# A minibinder against the ferredoxin subunit of 3-phenylpropionate/cinnamic acid dioxygenase

The binder covers a surface where short strands, a helical segment and loops bring a tryptophan, a proline and a leucine together among acidic side chains. This surface belongs to the target, the ferredoxin subunit of bifunctional 3-phenylpropionate/cinnamic acid dioxygenase. All structures and binding outcomes here are predictions, with no experimental measurements behind them.

Target sequence: MHKACALTDLAPGDAIRLETSPPIAVFHTEDGQLFALDDTCTHQDASLADGWVEGCEVECPLHASKFDLRTGAVDSPPAKLPVRTHRVEVVDGYIMVEESREAPNLPPGLTTTGHESQDPQAS

Starting binder, 67 residues: NKKEKYFIMLSRLQERAYDKLIEKGKNEKADIVVELFAIAYLILYYIPDSKPHELYSAAKKIVKELL

Predicted starting complex, target first:
């Protein structure tokens, strides 16, 4: 499991990016729910933690692909593939994330191995 | 390039924030959004070692306060 941050450090309406490989975005919705998705939009290399969250959807900040926070499904193009969801819980006041064992969906030009980008997304 | 990417992201954030404030009838705050983002674009271009992601995050935080 990955320790994201203290719950009190992620206000409702905010998101944070975990520097996993691939990175994970954690969303704290206005109504107090926590969701964890792959951070990389499946259309192009853009951070969903930087996106616009409304209700239970996040809109990618570059081309407005929308993803359902509960399921990772694409709600609006241009993205065509879902992002993975990850288990998220609060333990002793900390947001903890368990990365899915499924293979991620990456945008064209990125892979799960060190092809074009071998560095962690955050560095 | 990175400045171009963050210009696009800032412009989309401005549009979403502006439209939401107009929808809520908050026309004065919508005008403030226009002025704040004009400053954000100047920072993006005029600061040689600017931190575009930090600029974007700050803009997003200010937008949340206006909503």
């Amino acid at each position: 499991m990955h320790k994201a941050c203290a719950l009190t450090d992620l206000a409702p309406g905010d998101a944070i990016r975990l520097e996993t490989s691939p990175p994970i975005a954690v969303f704290h919705t206005e109504d107090g729910q926590l969701f964890a998705l792959d951070d990389t939009c499946t259309h192009q290399d853009a951070s969903l933690a930087d996106g616009w969250v409304e209700g239970c959807e996040v809109e990618c900040p570059l081309h407005a692909s929308k993803f359902d926070l509960r399921t990772g499904a694409v709600d609006s193009p241009p993205a065509k593939l879902p992002v993975r969801t990850h288990r998220v819980e609060v333990v002793d006041g900390y947001i903890m994330v368990e990365e899915s064992r499924e293979a991620p969906n990456l945008p064209p030009g990125l892979t799960t191995t060190g092809h074009e980008s071998q560095d962690p997304q955050a560095s | 390039n990175k400045k171009e990417k963050y210009f696009i992201m800032l412009s989309r954030l401005q549009e979403r924030a502006y439209d939401k404030l107009i929808e809520k009838g908050k026309n004065e705050k919508a005008d403030i959004v226009v002025e704040l983002f004009a400053i954000a674009y100047l920072i993006l271009y005029y600061i040689p070692d600017s931190k575009p992601h930090e600029l974007y995050s700050a803009a997003k935080k200010i937008v949340k306060e206006l909503l």

Residues belong to the binder unless marked as the target's. Initially, binder helix 1 lies across target W52, E59, P61 and L62, while helix 3 runs from target D50 towards target G13 and D14. Each trial modifies the template, meaning the best design so far.

## Trial 1: Y56N+K64R

One would expect Y56N+K64R to bind more weakly than the template. In helix 3, the shorter N56 loses tyrosine's packing on target D50 and its hydrogen bond to that residue's backbone. R64 adds a salt bridge to target E30, apparently without compensating.

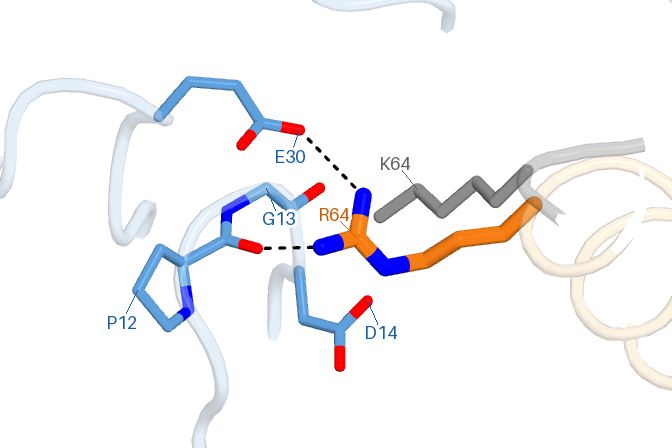
K64R beside target P12, G13, D14 and E30, with the old side chain gray, the new one orange and target residues blue. Only one of the repeated predictions is pictured each time, with dashes for its possible hydrogen bonds; the text goes by what most predictions agree on, which may be fewer bonds.

## Trial 2: I8Y+H53R

The predicted grip of I8Y+H53R is far looser than before. Y8, in helix 1, still rests on target L62. In helix 3, R53 loses histidine's hydrogen bond to target D50 and approaches target R17, suggesting repulsion between positive charges.

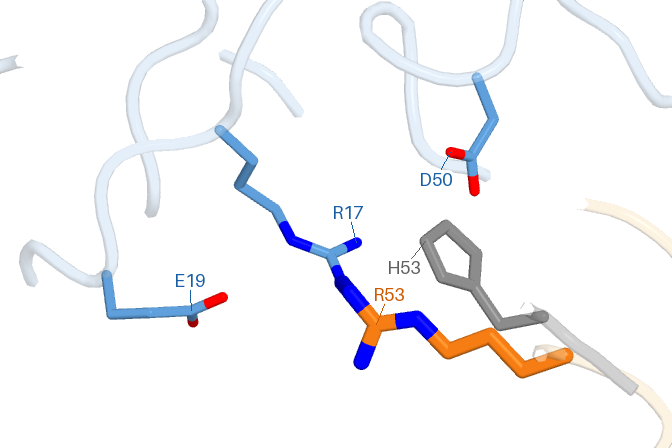
H53R with target R17, E19 and D50.

## Trial 3: Y56Q+L67Y

Y56Q+L67Y is dropped, with much worse predicted binding. Q56 scarcely reaches target D50, and the terminal Y67 loses leucine's contact with target W52. Both losses plausibly loosen helix 3.

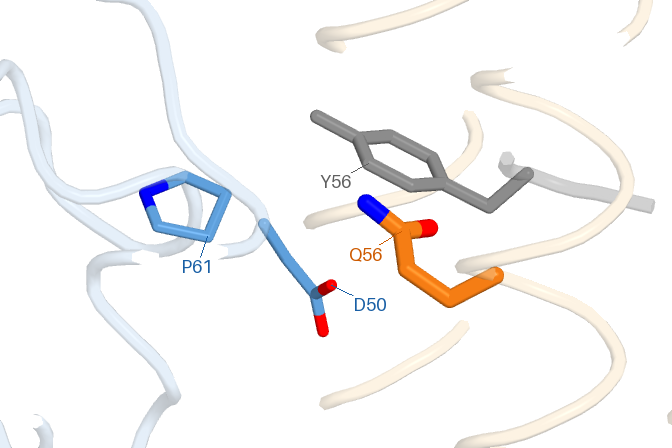
Y56Q with target D50 and P61.

## Trial 4: R12V+L67M

With R12V+L67M, computed binding deteriorates. M67 preserves contact with target W52, but the small V12, in helix 1, gives up arginine's salt bridge to target E59 and hydrogen bond to the target P61 backbone. Valine probably leaves this site underfilled.

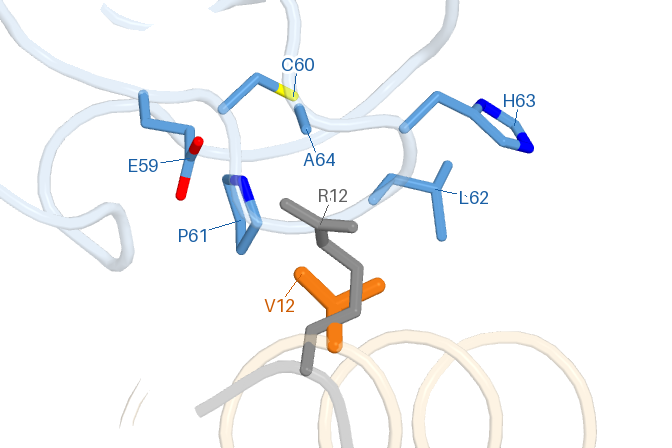
R12V with target E59 through A64.

## Trial 5: R12F+R16K

R12F+R16K seems, in the prediction, to bind more strongly than the template. F12 trades arginine's polar bonds for packing against target G51, W52, E59, C60 and P61, while K16, a turn along, retains a salt bridge to target E59. A flat ring plausibly fits well between the target's tryptophan and proline, although neither change is tested alone. Both are carried forward.

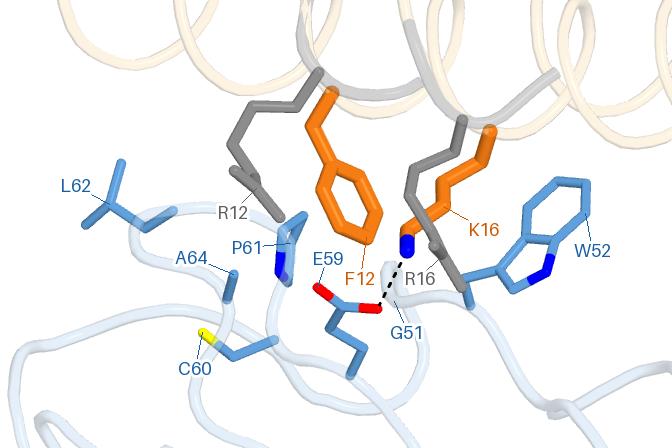
R12F+R16K with target residues including W52, E59 and P61.

## Trial 6: E15R+A17G

For E15R+A17G, predicted affinity is higher than the template's. In helix 1, R15 only grazes target E59, and G17, like alanine before it, only grazes target W52. These contacts do not explain the gain, though a more positive binder may suit the acidic surface. Both changes enter the template.

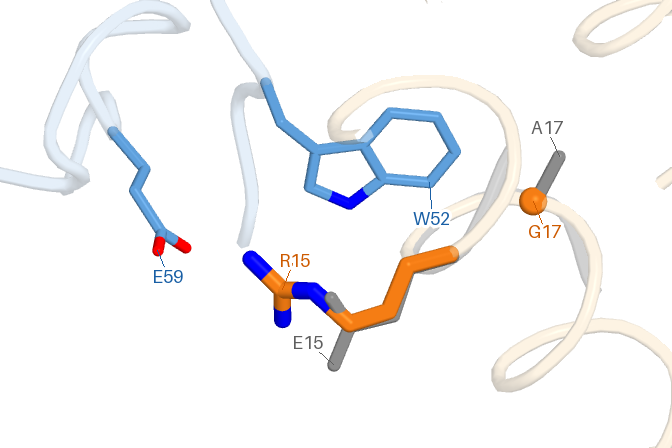
E15R+A17G with target W52 and E59.

## Trial 7: K16R+Y56K

K16R+Y56K is expected to bind far more weakly than the template. No reliable placement emerges, so its contacts are unknown. Since the starting design accommodates R16, removing tyrosine from target D50 is the likelier cause.

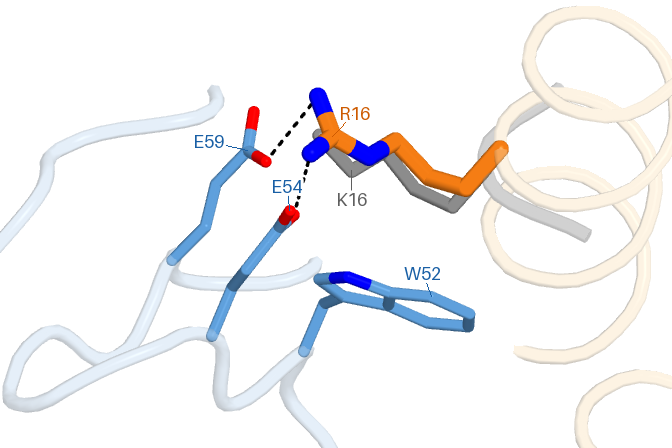
K16R with target W52, E54 and E59.

## Trial 8: I39R+Y45M

The modelled hold of I39R+Y45M is much looser, and its position on the target is uncertain. Neither original residue, both in helix 2, steadily contacts the target. Replacing a hydrophobic isoleucine with a charge may instead disturb the binder's fold.

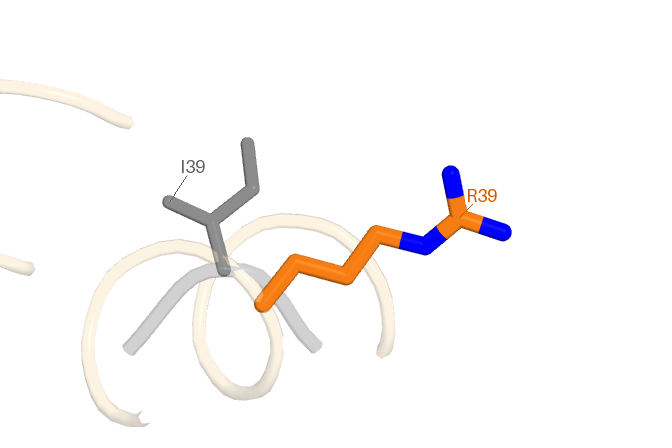
I39R, with the variant laid onto the template's pose and no target residue close enough to draw.

## Trial 9: D31E+L44N

D31E+L44N brings no clear gain or loss in predicted binding, and the template stands. These helix 2 positions make no lasting target contact before or after.

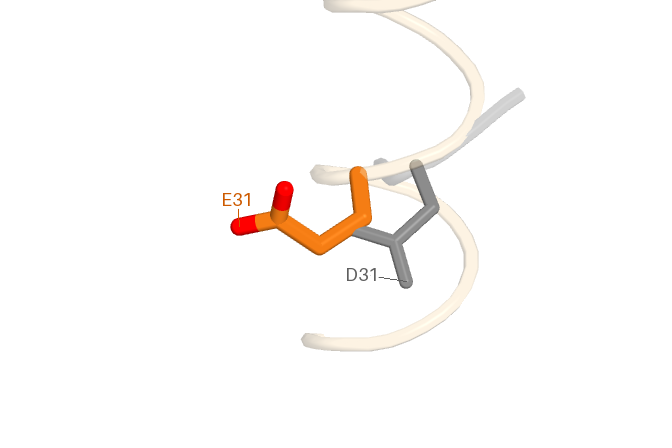
D31E, with no target residue close enough to draw.

## Trial 10: K20L+L67A

With K20L+L67A, modelled binding declines. L20, in helix 1, still touches target W52 but cannot keep lysine's salt bridge to target E54. The small A67 loses contact with target W52, so both charge pairing and packing may suffer.

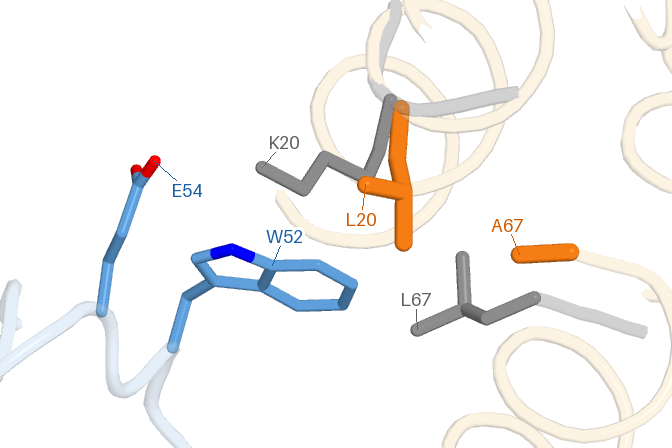
K20L+L67A with target W52 and E54.

## Trial 11: F12W+Y56H

By prediction, F12W+Y56H appears to bind less strongly than the template. W12 gains a hydrogen bond to target E59 but loses contact with target C60. H56 stays against target D50 without bonding to its backbone. Keeping both positions aromatic is apparently insufficient.

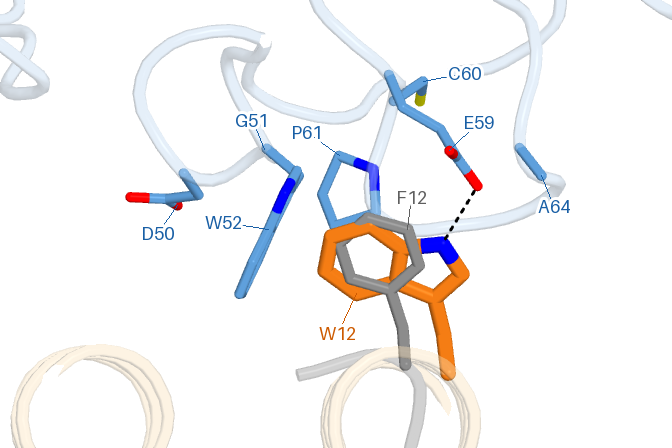
F12W with target residues including W52, E59, C60 and P61.

## Trial 12: I8V+H53W

For I8V+H53W, computed affinity is far lower. V8 still meets target L62, whereas W53 loses the hydrogen bond to target D50 and finds no stable replacement. Tryptophan may be too bulky for this polar site.

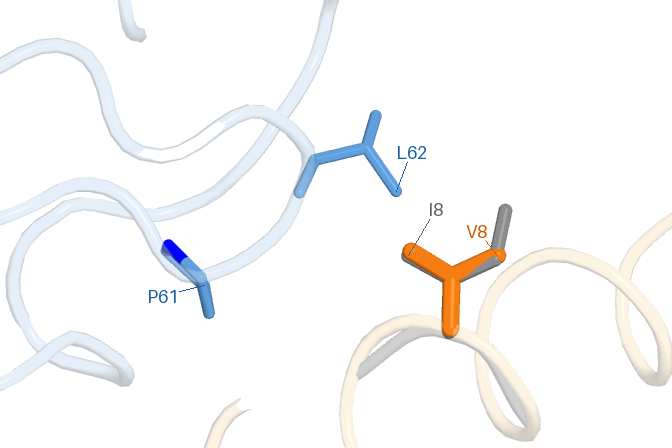
I8V with target P61 and L62.

## Trial 13: K20Y+L67K

One would expect weaker binding from K20Y+L67K than from the template. Both new side chains lie against target W52, but the salt bridge to target E54 disappears, as does K64's hydrogen bond to the target G13 backbone. Retained packing seems unable to offset these polar losses.

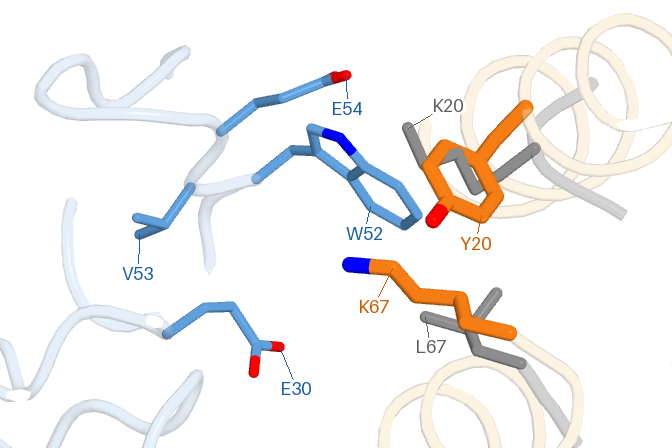
K20Y+L67K with target E30, W52, V53 and E54.

## Trial 14: F12L+K16F

The predicted grip of F12L+K16F is far looser, and no dependable bound arrangement emerges. The changes remove the ring beside target P61 and the charge paired with target E59, which plausibly unseats helix 1.

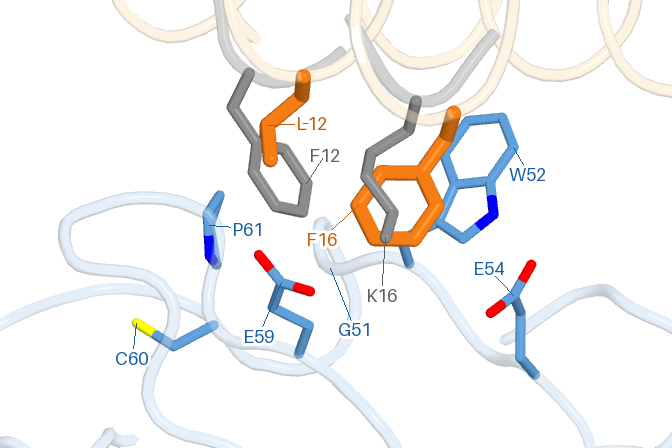
F12L+K16F with target residues including W52, E59 and P61.

## Trial 15: K5R+Y56R

K5R+Y56R is set aside, as its modelled binding is much worse. The binder shifts, and both arginines form salt bridges with target D50, which loses its hydrogen bond to binder H53. R5, in helix 1, also gives up lysine's bond to the target D45 backbone and nears the like-charged target R17. The rearrangement seems to cost more than the new bridges supply.

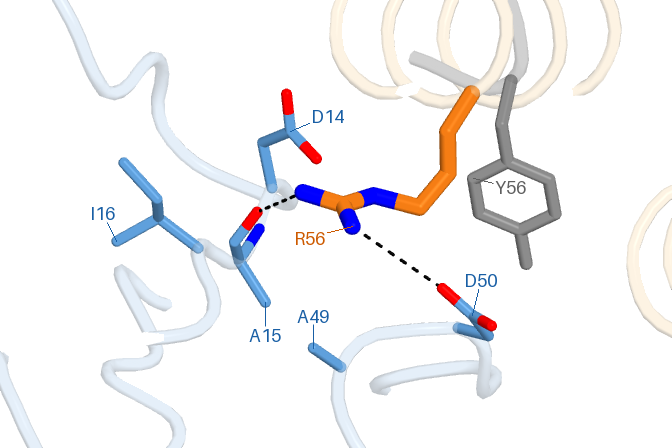
Y56R with target D14, A15, I16, A49 and D50, the old binder laid onto the new pose.

## Trial 16: I8T+F12M

With I8T+F12M, predicted binding deteriorates. T8 maintains contact with target L62, but M12 merely brushes target P61 through A64. A flexible chain apparently cannot reproduce phenylalanine's broad packing.

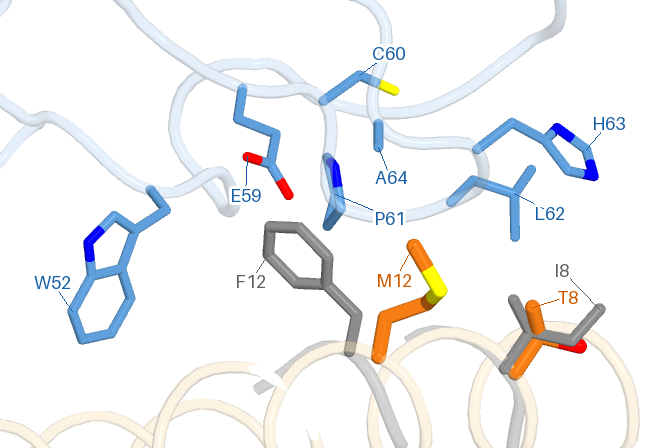
I8T+F12M with target W52 and E59 through A64.

## Trial 17: Y46S+E65Q

Y46S+E65Q seems, as computed, to bind about as strongly as the template, which is retained. Neither position, in helices 2 and 3 respectively, engages the target steadily with either side chain.

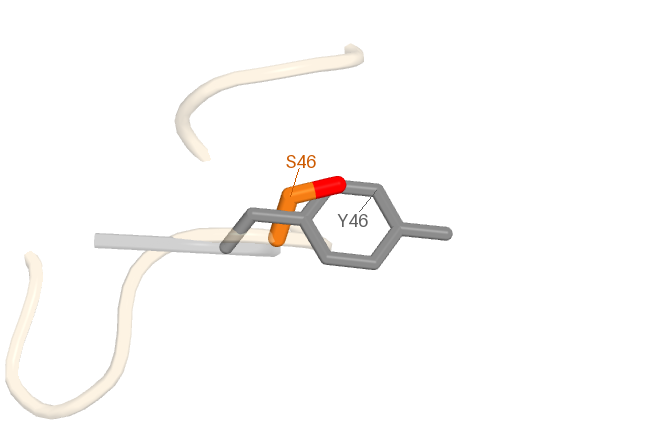
Y46S, with no target residue close enough to draw.

## Trial 18: I8V+H53L

For I8V+H53L, predicted affinity is lower. V8 again meets target L62, while the nonpolar L53 cannot hydrogen-bond to target D50. Because trial 12 shares both I8V and the template, the milder loss here suggests that position 53 tolerates leucine better than tryptophan.

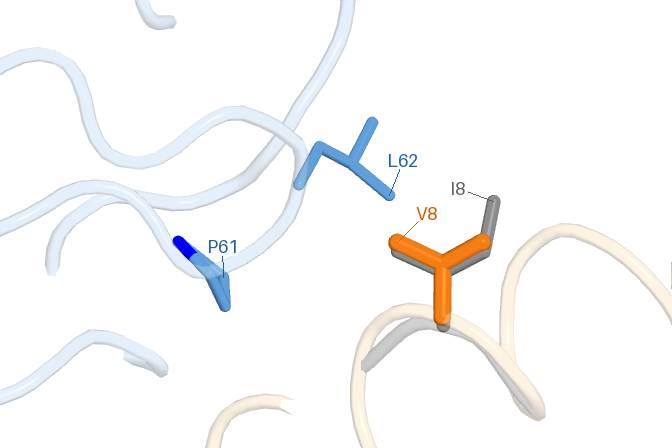
I8V beside target P61 and L62.

## Trial 19: H53R+L67R

H53R+L67R is expected to bind more weakly than the template. R67 keeps contact with target W52 and adds a salt bridge to target E30. R53 pairs with target D50 but again sits near target R17, where repulsion may outweigh the gains.

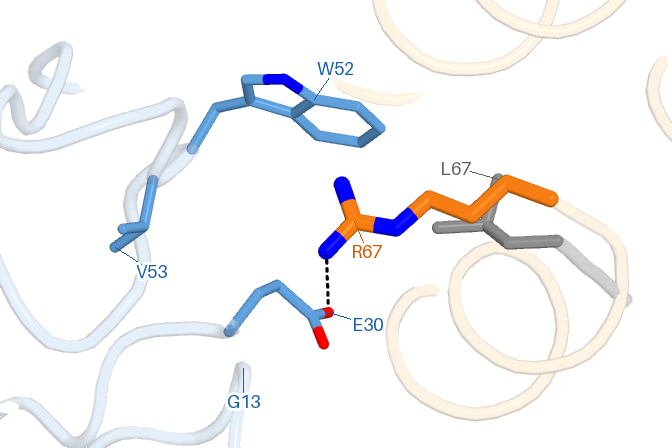
L67R with target G13, E30, W52 and V53.

## What the target wants from a binder

The best design comes from trial 6 and carries R12F+E15R+R16K+A17G. It is predicted to bind far better than the start, with a confidently modelled interface.

Final binder: NKKEKYFIMLSFLQRKGYDKLIEKGKNEKADIVVELFAIAYLILYYIPDSKPHELYSAAKKIVKELL

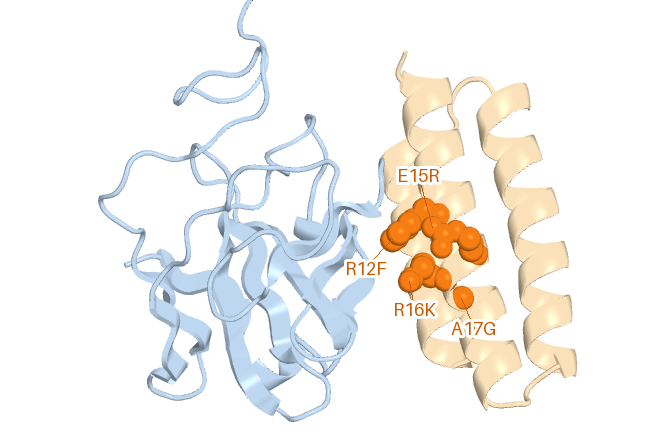
The final complex, with the target pale blue, the binder pale orange and side chains that differ from the start as orange spheres.

On helix 1, the predictions favor phenylalanine at position 12 against target W52 and P61, with lysines at 16 and 20 pairing with target E59 and E54. Hydrophobic L13, V63 and L67 also cover target W52, while I8 and M9 meet target L62 and P61. R15 and G17 are favored as a pair, for reasons the contacts leave open.

On helix 3, the predictions favor histidine at 53 and tyrosine at 56, hydrogen-bonded to target D50 and its backbone respectively. K60 and K64, like K5 on helix 1, donate further hydrogen bonds to the target backbone.

Since the changes come in pairs, individual preferences remain inferences. The predictions argue against small or flexible side chains at 12, uncharged ones at 16 or 20, arginine near target R17, and replacing H53 or Y56. Several positions outside the interface tolerate change, but hydrophobic residues that may support the fold, such as I39, are best preserved.